User: The target is a response regulator from Burkholderiales.

Target sequence: MSSPLSTYIVEDSPVIRENLIATLEELVPLQVVGSAEDESTALRWLAEQGKPCDLMIVDIFLKGGTGLGVLQAAQKLRPLTKKVVLSNFATPDMRRRCLELGADEVFDKSNEIDTLIAWCMQLAGASSTNN

Starting nanobody, numbered sequentially along the chain: QVQLQESGGGLVQAGGSLRLSCAASGNISSILNVGWYRQAPGKEREFVAGIIDDFKFYADSVKGRFTISRDNAKNTVYLQMNSLKPEDTAVYYCAAFDLEEPEYYWGQGTQVTVSS

Folding the sequences together gives this model.
């Protein structure tokens, strides 16, 4: 029996953010421990000591910065945290850039939510059985 | 601590060009994610352009018209703004993240006004 995945979400739409939290917490053994609407808020959270985080879910385009900047900072500040991108803009070049900045996967917000959920379930299972 | 100073704003006619500068000073050895933001009257601040290592990225509204660049010898990031539109009128801010003093730092802003 393992703890829920502690998860941080970076998404500037309140409606999308609230729906994503509700869906993930209902379907995955996952607890959202915080969220940010912009890059600067996310970076400050990442830099705080004593705030564990198993997973970050990051949108690339934010009105206050970019998810690329969040990925770069998280790669340096939280190298063990799993990082996924959930965005409507997932061209092959953008996907490559996200992976180079430390993203573990990139999912399209419009049609890959089920794939994201399955991926999170696998992560939660791997975390509880890994030794 | 990092200090950021913008310059280069002004009044320009539509179709014209301006180059903004963001000079960084203080303890700059751990600065990441240098970027440009803007805030028009009555609107929220929005992302314009950023540079991470050698990777440059732009908001859709400015792609093809604005170019971000960096001069490491001067610790300065530039925003070349071409084909300016009245919709580009705003106060432009530069911002950066400091890993050693984990905080996002903002400049004071520089006004850009594009007349039709």
């Amino acid at each position: 029996m393992s703890s829920p995945l502690s998860t941080y979400i970076v998404e500037d739409s309140p409606v999308i953010r609230e729906n994503l939290i509700a869906t993930l917490e209902e379907l995955v053994p996952l607890q959202v421990v915080g969220s940010a609407e912009d890059e600067s808020t996310a970076l400050r959270w990442l830099a705080e000591q004593g705030k564990p985080c198993d997973l970050m879910i990051v949108d690339i385009f934010l009105k206050g910065g970019t998810g690329l900047g969040v990925l770069q900072a998280a790669q340096k500040l939280r190298p063990l945290t799993k990082k996924v991108v959930l965005s409507n803009f997932a061209t092959p070049d953008m996907r490559r850039r996200c992976l180079e900045l430390g993203a573990d996967e990139v999912f399209d917000k419009s049609n890959e939510i089920d794939t994201l959920i399955a991926w999170c379930m696998q992560l939660a299972g791997a975390s509880s059985t890994n030794n | 601590q990092v200090q950021l100073q913008e310059s280069g704003g002004g009044l320009v006619q539509a179709g014209g060009s301006l180059r903004l500068s963001c000079a960084a000073s203080g303890n700059i050895s751990s600065i990441l994610n240098v970027g440009w933001y803007r805030q028009a009257p009555g609107k929220e601040r929005e992302f314009v352009a950023g540079i991470i290592d050698d990777f440059k990225f732009y908001a859709d509204s400015v792609k093809g018209r604005f170019t971000i660049s960096r001069d490491n010898a001067k610790n300065t990031v530039y925003l070349q703004m071409n084909s300016l539109k009245p919709e580009d009128t705003a106060v432009y801010y530069c911002a950066a993240f400091d890993l050693e003093e984990p905080e996002y730092y903002w400049g004071q802003g520089t006004q850009v006004t594009v007349s039709s």

Model: Every structure and change in binding described here is predicted, not measured.

User: Would Phe55→Tyr in the binder's CDR2 be considered an affinity-maturing mutation?

Model: Yes, it is predicted to mature affinity, and the variant becomes the parent for the next trial. Phe55 lies against target Leu68 and Arg97, while tyrosine keeps Leu68 and trades Arg97 for Met94. Binder Phe57 also loses touch with target Leu68. The added hydroxyl shows no hydrogen bond in this model, so the contacts leave the gain unexplained.

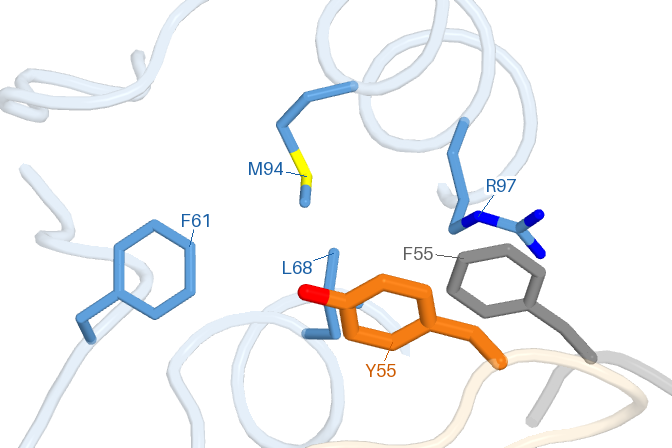
Phe55→Tyr, with the old side chain gray, the new one orange, and target Phe61, Leu68, Met94 and Arg97 blue. The close-ups each come from a single predicted structure, whose polar contacts are dashed; the discussion ignores those that don't recur across predictions.

User: Leu99→Val in CDR3: good idea or bad idea for binding?

Model: Bad idea here; predicted binding drops, and the parent stays. Leu99 rests on target Lys76 and Leu77, and with valine the binder cannot be placed reliably. The shorter side chain may reach that helix less well in this parent.

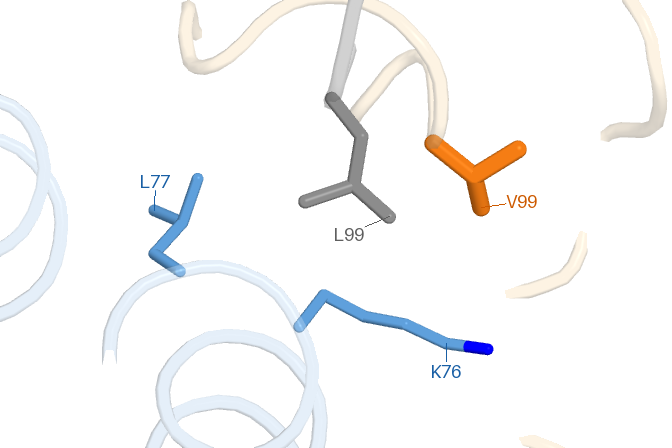
Leu99→Val, laid onto the parent's pose beside target Lys76 and Leu77.

User: Could Ile52→Val with Phe57→Leu, both in CDR2, give the binder a tighter hold?

Model: Yes, a far tighter predicted hold, and both are carried forward. In the parent, Ile52 touches target Leu68, whereas valine also meets Gly69 and Gln72. Leu57 keeps target Thr66 and regains Leu68, and the binder's framework Phe47 picks up Thr66. Smaller hydrophobic side chains may let CDR2 settle closer, though neither mutation can be credited alone.

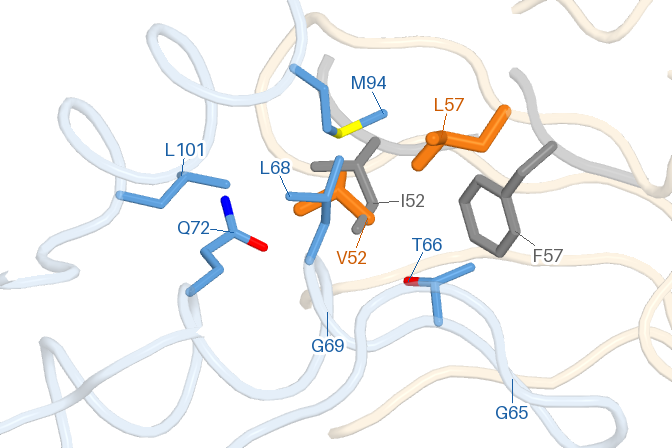
Ile52→Val and Phe57→Leu near target Thr66, Leu68, Gly69 and Gln72.

User: Would Asn33→His in CDR1, together with Tyr55→Phe, mature affinity?

Model: No, the pair erodes predicted affinity and is dropped. Asn33 hydrogen-bonds to target Glu39 and the backbone of Gly69. Histidine keeps Glu39 but exchanges the backbone bond for one to target Gln72, which binder Asp53 now bonds to as well. In this parent, Tyr55 leans on target Arg97 and hydrogen-bonds to target Glu100; phenylalanine touches Leu68, Met94 and Arg97 but cannot make that bond. Either lost bond might matter.

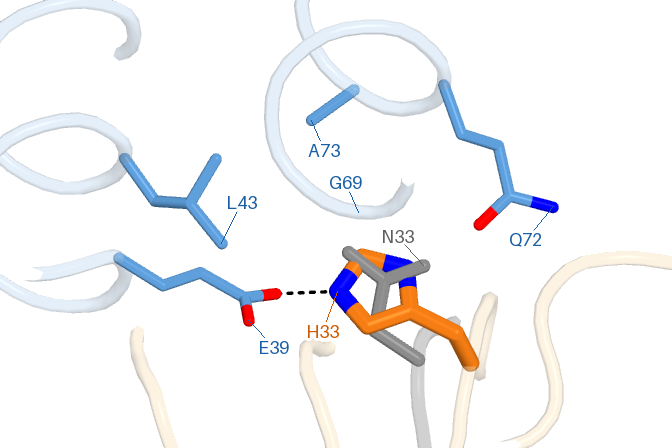
Asn33→His among target Glu39, Gly69 and Gln72.

User: Is Leu32→Lys in CDR1 a good or bad idea?

Model: A bad idea; computed binding falls steeply, so leucine stays. Leu32 sits against target Ala73 and Lys76, and the variant has no dependable binding pose. A positive charge probably suits neither the nonpolar alanine nor the like-charged lysine.

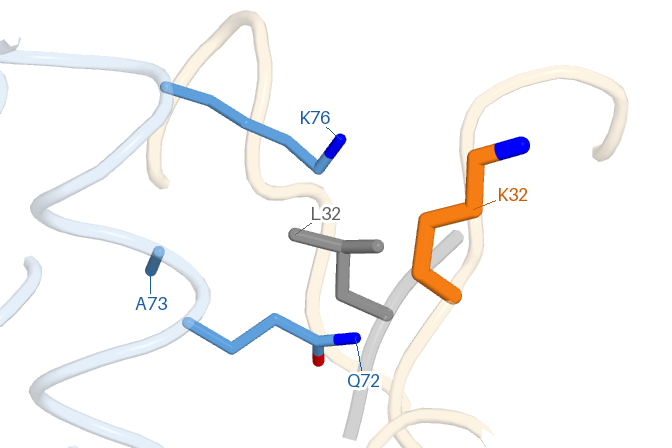
Leu32→Lys, overlaid on the parent's pose near target Gln72, Ala73 and Lys76.

User: Could Tyr55→Glu tighten the hold?

Model: No, the modelled hold is far looser, and tyrosine remains. Glutamate might seem a partner for target Arg97, but no convincing complex emerges. It removes the ring that lies on that arginine and replaces a hydrogen-bond donor to target Glu100 with a like charge, either of which could explain the loss.

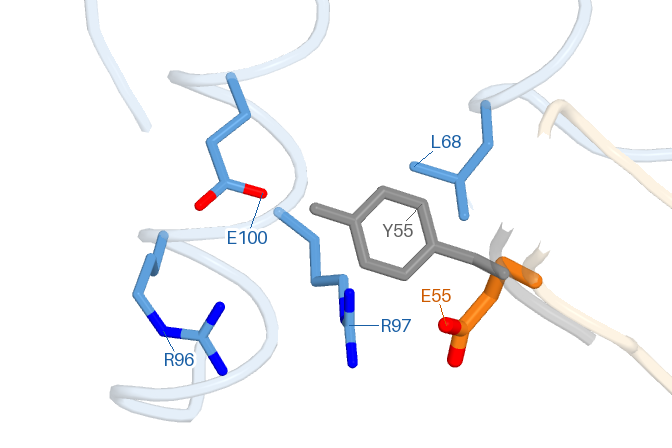
Tyr55→Glu with target Leu68, Arg96, Arg97 and Glu100.

User: Would Phe97→Leu in CDR3 count as affinity maturation?

Model: No, it severely erodes predicted affinity and is discarded. Binder Phe97 covers a hydrophobic patch formed by target Leu43, Ala73 and Leu77. With leucine, the binder's placement becomes uncertain. Hydrophobicity alone seems insufficient, and the patch may need the breadth of a ring.

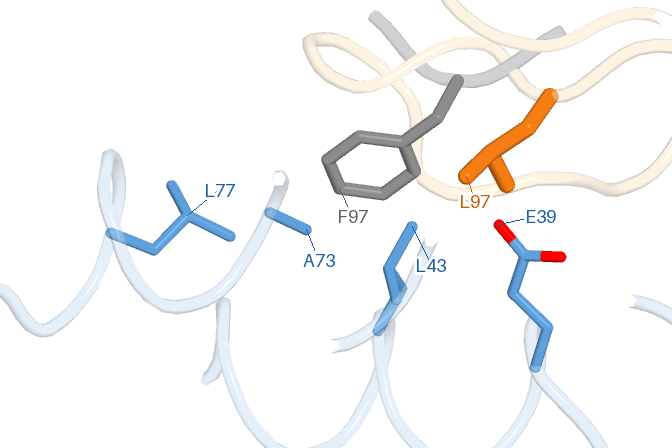
Phe97→Leu facing target Leu43, Ala73 and Leu77.

User: Leu57→Trp in CDR2 plus Glu103→Trp in CDR3: good idea or bad?

Model: Bad idea; binding is expected to drop sharply, and neither is kept. Leu57 fits against target Thr66 and Leu68, while Glu103 forms a salt bridge with target Arg44. The variant yields no trustworthy pose. Crowding at 57 and loss of the charge pair are both plausible causes, which this trial cannot separate.

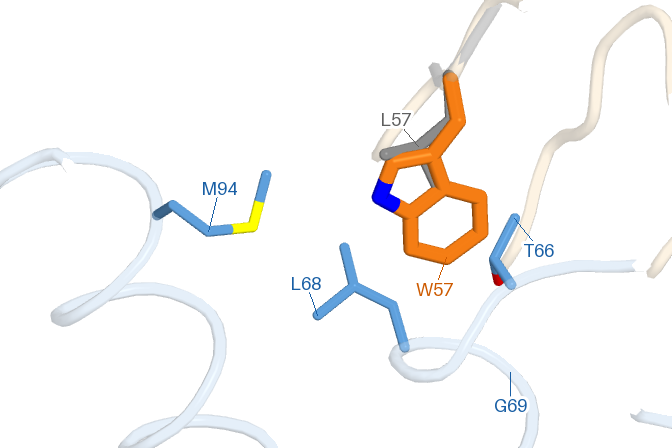
Leu57→Trp, placed on the parent's pose by target Thr66, Leu68, Gly69 and Met94.

User: Could Tyr104→Phe in CDR3 give a firmer grip?

Model: No, the predicted grip stays similar, so the parent is unchanged. Both rings lie along target Glu39, Ser40 and Leu43. The hydroxyl's bond to Glu39 disappears, but the binder's framework Tyr37 forms one instead, which may compensate. The ring appears to matter more than its hydroxyl.

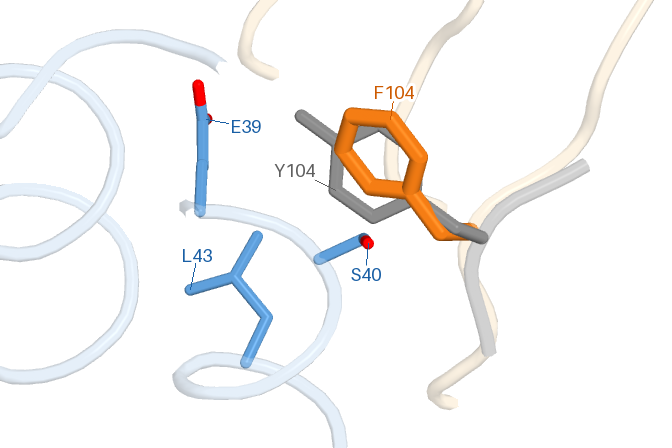
Tyr104→Phe against target Glu39, Ser40 and Leu43.

User: Would Tyr55→Lys with Tyr104→Arg be an affinity-maturing change?

Model: No, modelled affinity erodes badly, and both tyrosines stay. There is no reliable structure from which to read new contacts. Lysine could in principle pair with target Glu100, and arginine with target Glu39, but both sacrifice aromatic packing, and lysine would sit near target Arg97. The blame cannot be assigned to one of them.

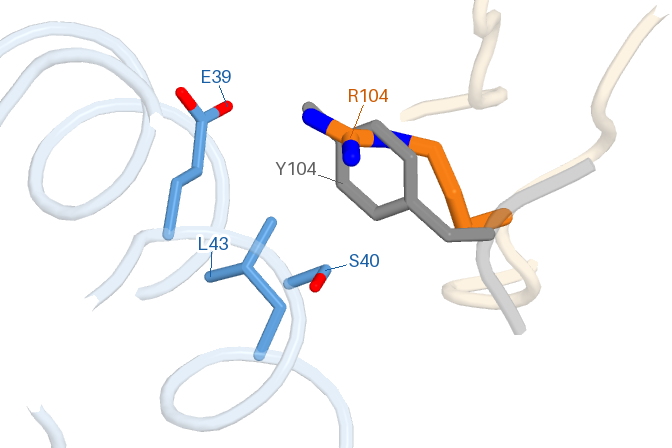
Tyr104→Arg, superimposed on the parent's pose with target Glu39, Ser40 and Leu43.

User: What about Asn33→His alone, good idea or bad?

Model: Neither, really. Predicted binding holds steady, and the parent keeps asparagine. Histidine again bonds to target Glu39 and Gln72 and touches Gly69 without the backbone bond, while binder Asp53 gains a bond to Gln72. The exchange looks even, which points to Tyr55→Phe as the likely cost when the two were combined.

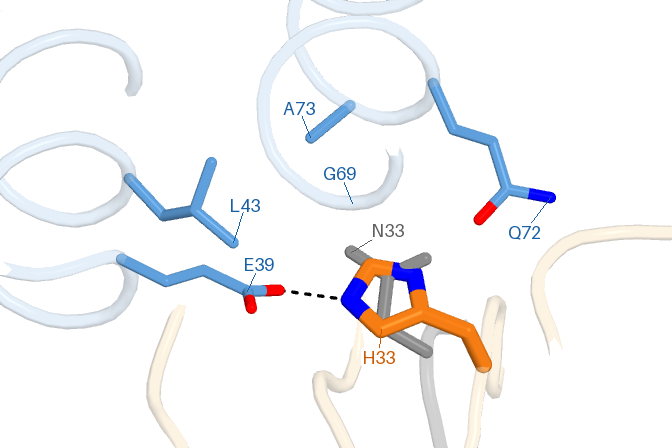
Asn33→His beside target Glu39, Leu43, Gly69, Gln72 and Ala73.

User: Could Asn33→Tyr strengthen the hold?

Model: No, the computed hold is much looser, and the mutation is dropped. The binder finds no well-defined position on the target. Asparagine and histidine both fit beside target Gly69 while bonding to Glu39, so tyrosine is probably too large for that space.

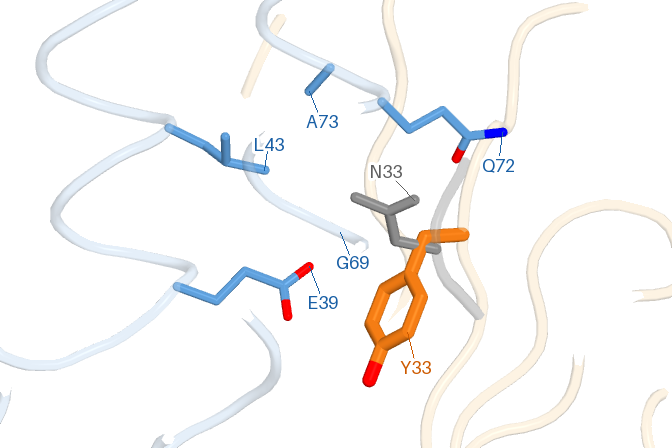
Asn33→Tyr, laid onto the parent's pose near target Glu39, Gly69 and Gln72.

User: Would Asp53→Ser and Tyr55→Gln in CDR2 mature affinity?

Model: No, they greatly erode predicted affinity, and the parent stands. Asp53 only grazes target Gln72 and Leu101, whereas Tyr55 engages target Arg97 and Glu100. The variant's pose is too uncertain to interpret. Losing the ring would fit the other results at 55, but the serine may contribute too.

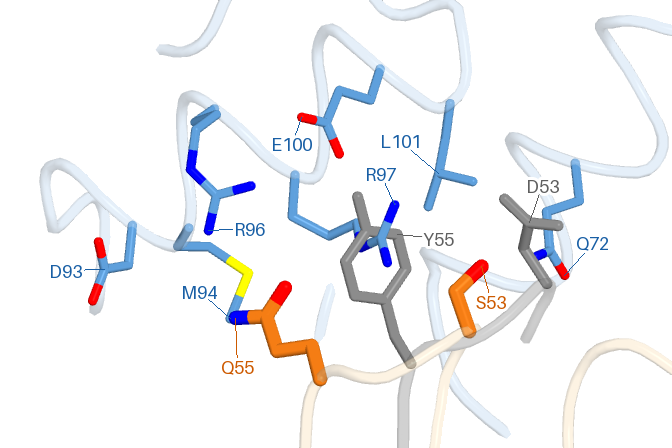
Asp53→Ser and Tyr55→Gln with target Gln72, Arg97, Glu100 and Leu101.

User: Leu57→Ile with Leu99→Val: good idea or bad idea for binding?

Model: Good idea; predicted affinity rises, and this becomes the parent. Ile57 keeps target Thr66 and touches Phe61 in place of Leu68. Val99 meets target Lys76 and Leu77 just as leucine does, so it can reach them after all. Since valine alone hurt an earlier parent, isoleucine's different branching may drive the gain, but the surroundings have changed and neither mutation is isolated here.

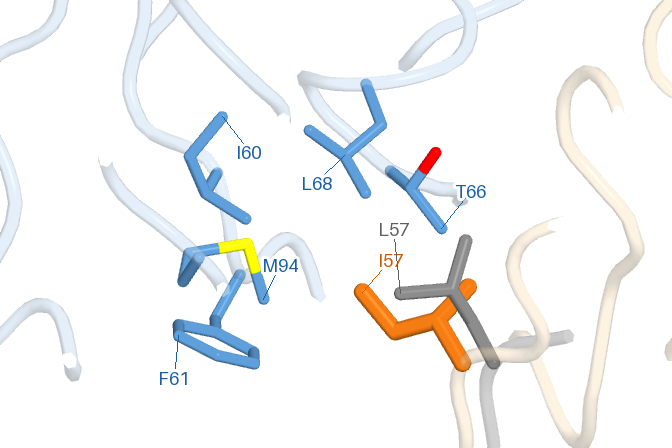
Leu57→Ile near target Phe61, Thr66 and Leu68.

User: Could Phe97→Ile give the binder a tighter hold?

Model: No, a far looser hold is predicted, and phenylalanine stays. The parent's ring spans target Leu43, Ala73 and Leu77, while the variant has no credible docked arrangement. Leucine and isoleucine fare alike, suggesting that a smaller aliphatic side chain cannot fill this patch, wherever it branches.

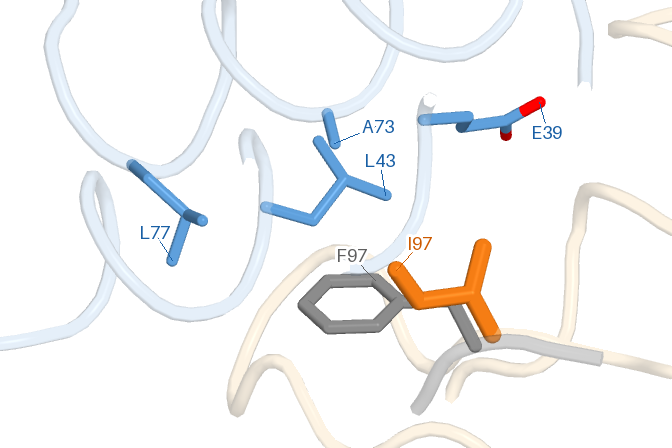
Phe97→Ile, overlaid on the parent's pose by target Leu43, Ala73 and Leu77.

User: Would Leu32→Ile with Tyr104→Phe be considered affinity-maturing?

Model: Yes, the pair matures predicted affinity, and both enter the parent. Leu32 here touches target Gln72 and Lys76; isoleucine touches Gln72 and Ala73, and binder Glu100 gains a salt bridge to Lys76. Phe104 still lies on target Glu39, Ser40 and Leu43, without the hydrogen bond. Its neutral result in an earlier parent hints that Ile32 contributes more, though that is untested alone.

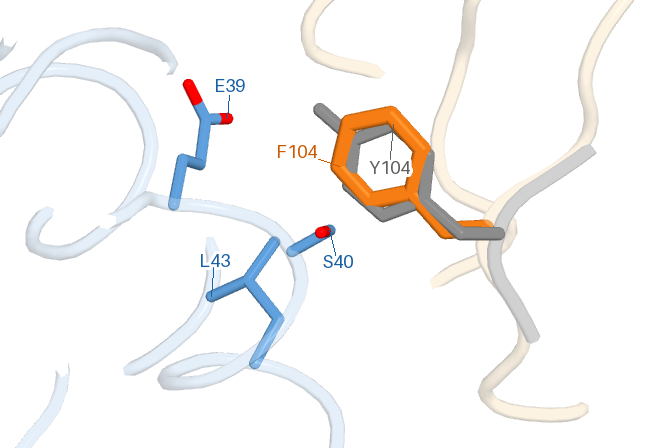
Tyr104→Phe alongside target Glu39, Ser40 and Leu43.

User: Val52→Ser plus Asp53→Leu: good or bad for binding?

Model: Bad; modelled binding drops a long way, and neither is kept. Val52 nestles against target Leu68, Gly69, Gln72 and Leu101, whereas serine only skims the surface. Leu53 keeps target Leu101 and adds Arg97. Binder Tyr55 gains a bond to target Asp93, and binder Val99 reaches target Ala73. However, binder Asn33 loses its bond and packing with target Gly69, and binder Tyr37 leaves target Gly64. Gains at the edges apparently cannot repay a loosened centre.

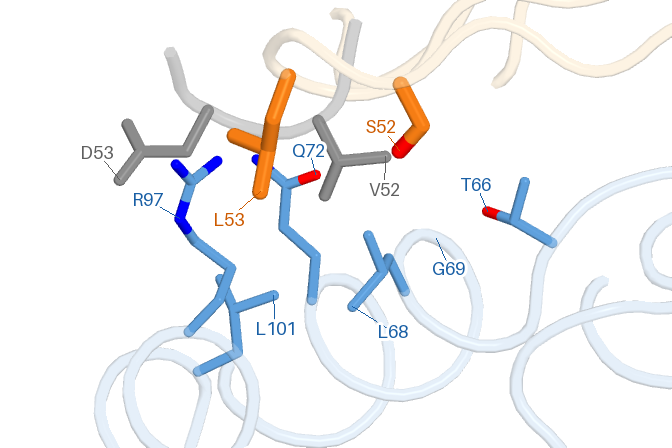
Val52→Ser and Asp53→Leu among target Leu68, Gly69, Gln72, Arg97 and Leu101.

User: Could Ile32→Arg in CDR1 with Pro102→Ala in CDR3 tighten the hold?

Model: No, the expected hold is far looser, and the parent remains. Ile32 contacts target Gln72 and Ala73, and Pro102 rests on target Ala47, but the variant cannot be positioned with confidence. Arginine may repeat lysine's problem near target Lys76, while alanine may make the loop more flexible. Either could be responsible.

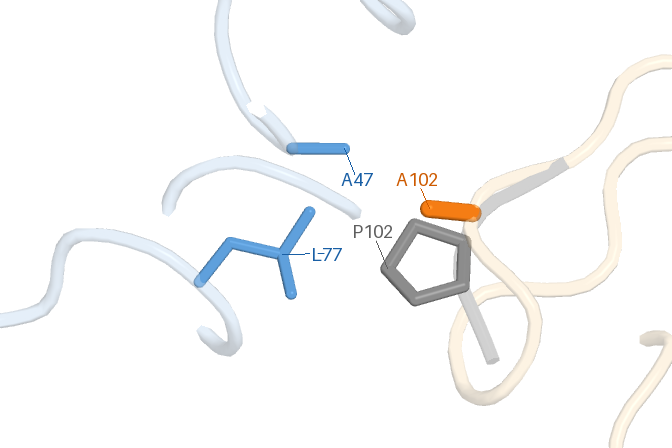
Pro102→Ala, placed on the parent's pose with target Ala47 and Leu77.

User: Which design comes out best overall?

Model: The current parent, which is predicted to bind far better than the start. It carries Leu32→Ile, Ile52→Val, Phe55→Tyr, Phe57→Ile, Leu99→Val and Tyr104→Phe, and its interface is modelled with confidence.

Final sequence: QVQLQESGGGLVQAGGSLRLSCAASGNISSIINVGWYRQAPGKEREFVAGIVDDYKIYADSVKGRFTISRDNAKNTVYLQMNSLKPEDTAVYYCAAFDVEEPEFYWGQGTQVTVSS

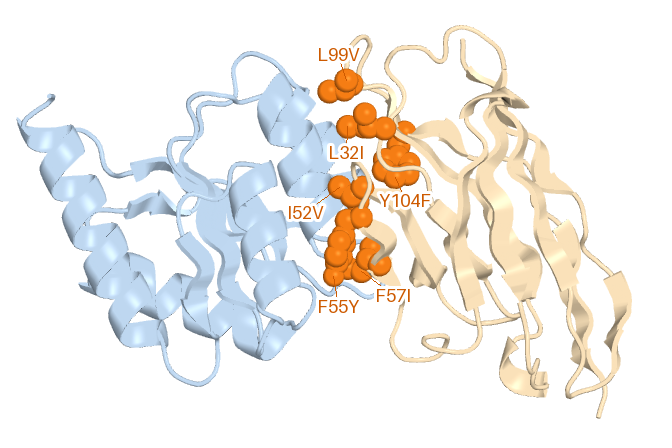
The whole final complex, with the target pale blue, the binder pale orange and side chains that differ from the start as orange spheres.

User: What does this target want from a binder?

Model: The predictions favor aromatic rings at binder positions 97, 55 and 104. Phe97 covers target Leu43, Ala73 and Leu77. Tyr55 ends up against target Leu68, Met94 and Arg97; its bond to target Glu100 appears in only some models. Either phenylalanine or tyrosine serves at 104, over target Glu39, Ser40 and Leu43.

Around these, they favor compact hydrophobic side chains: Val52 and Ile57 around target Leu68, Ile32 on target Gln72 and Ala73, and Val99 or leucine on target Lys76 and Leu77, depending on the parent. Binder position 33 suits a modest hydrogen-bonding residue, asparagine or histidine, facing target Glu39. The final model also has binder Glu100 paired with target Lys76, Pro102 on target Ala47, and framework Tyr37 and Phe47 along the target loop from Lys63 to Thr66.

The predictions disfavor positive charge at 32, tyrosine at 33, and loss of the ring at 55 or 97. Serine at 52, tryptophan at 57 or 103, alanine at 102 and arginine at 104 also look risky, although each appears only alongside another mutation.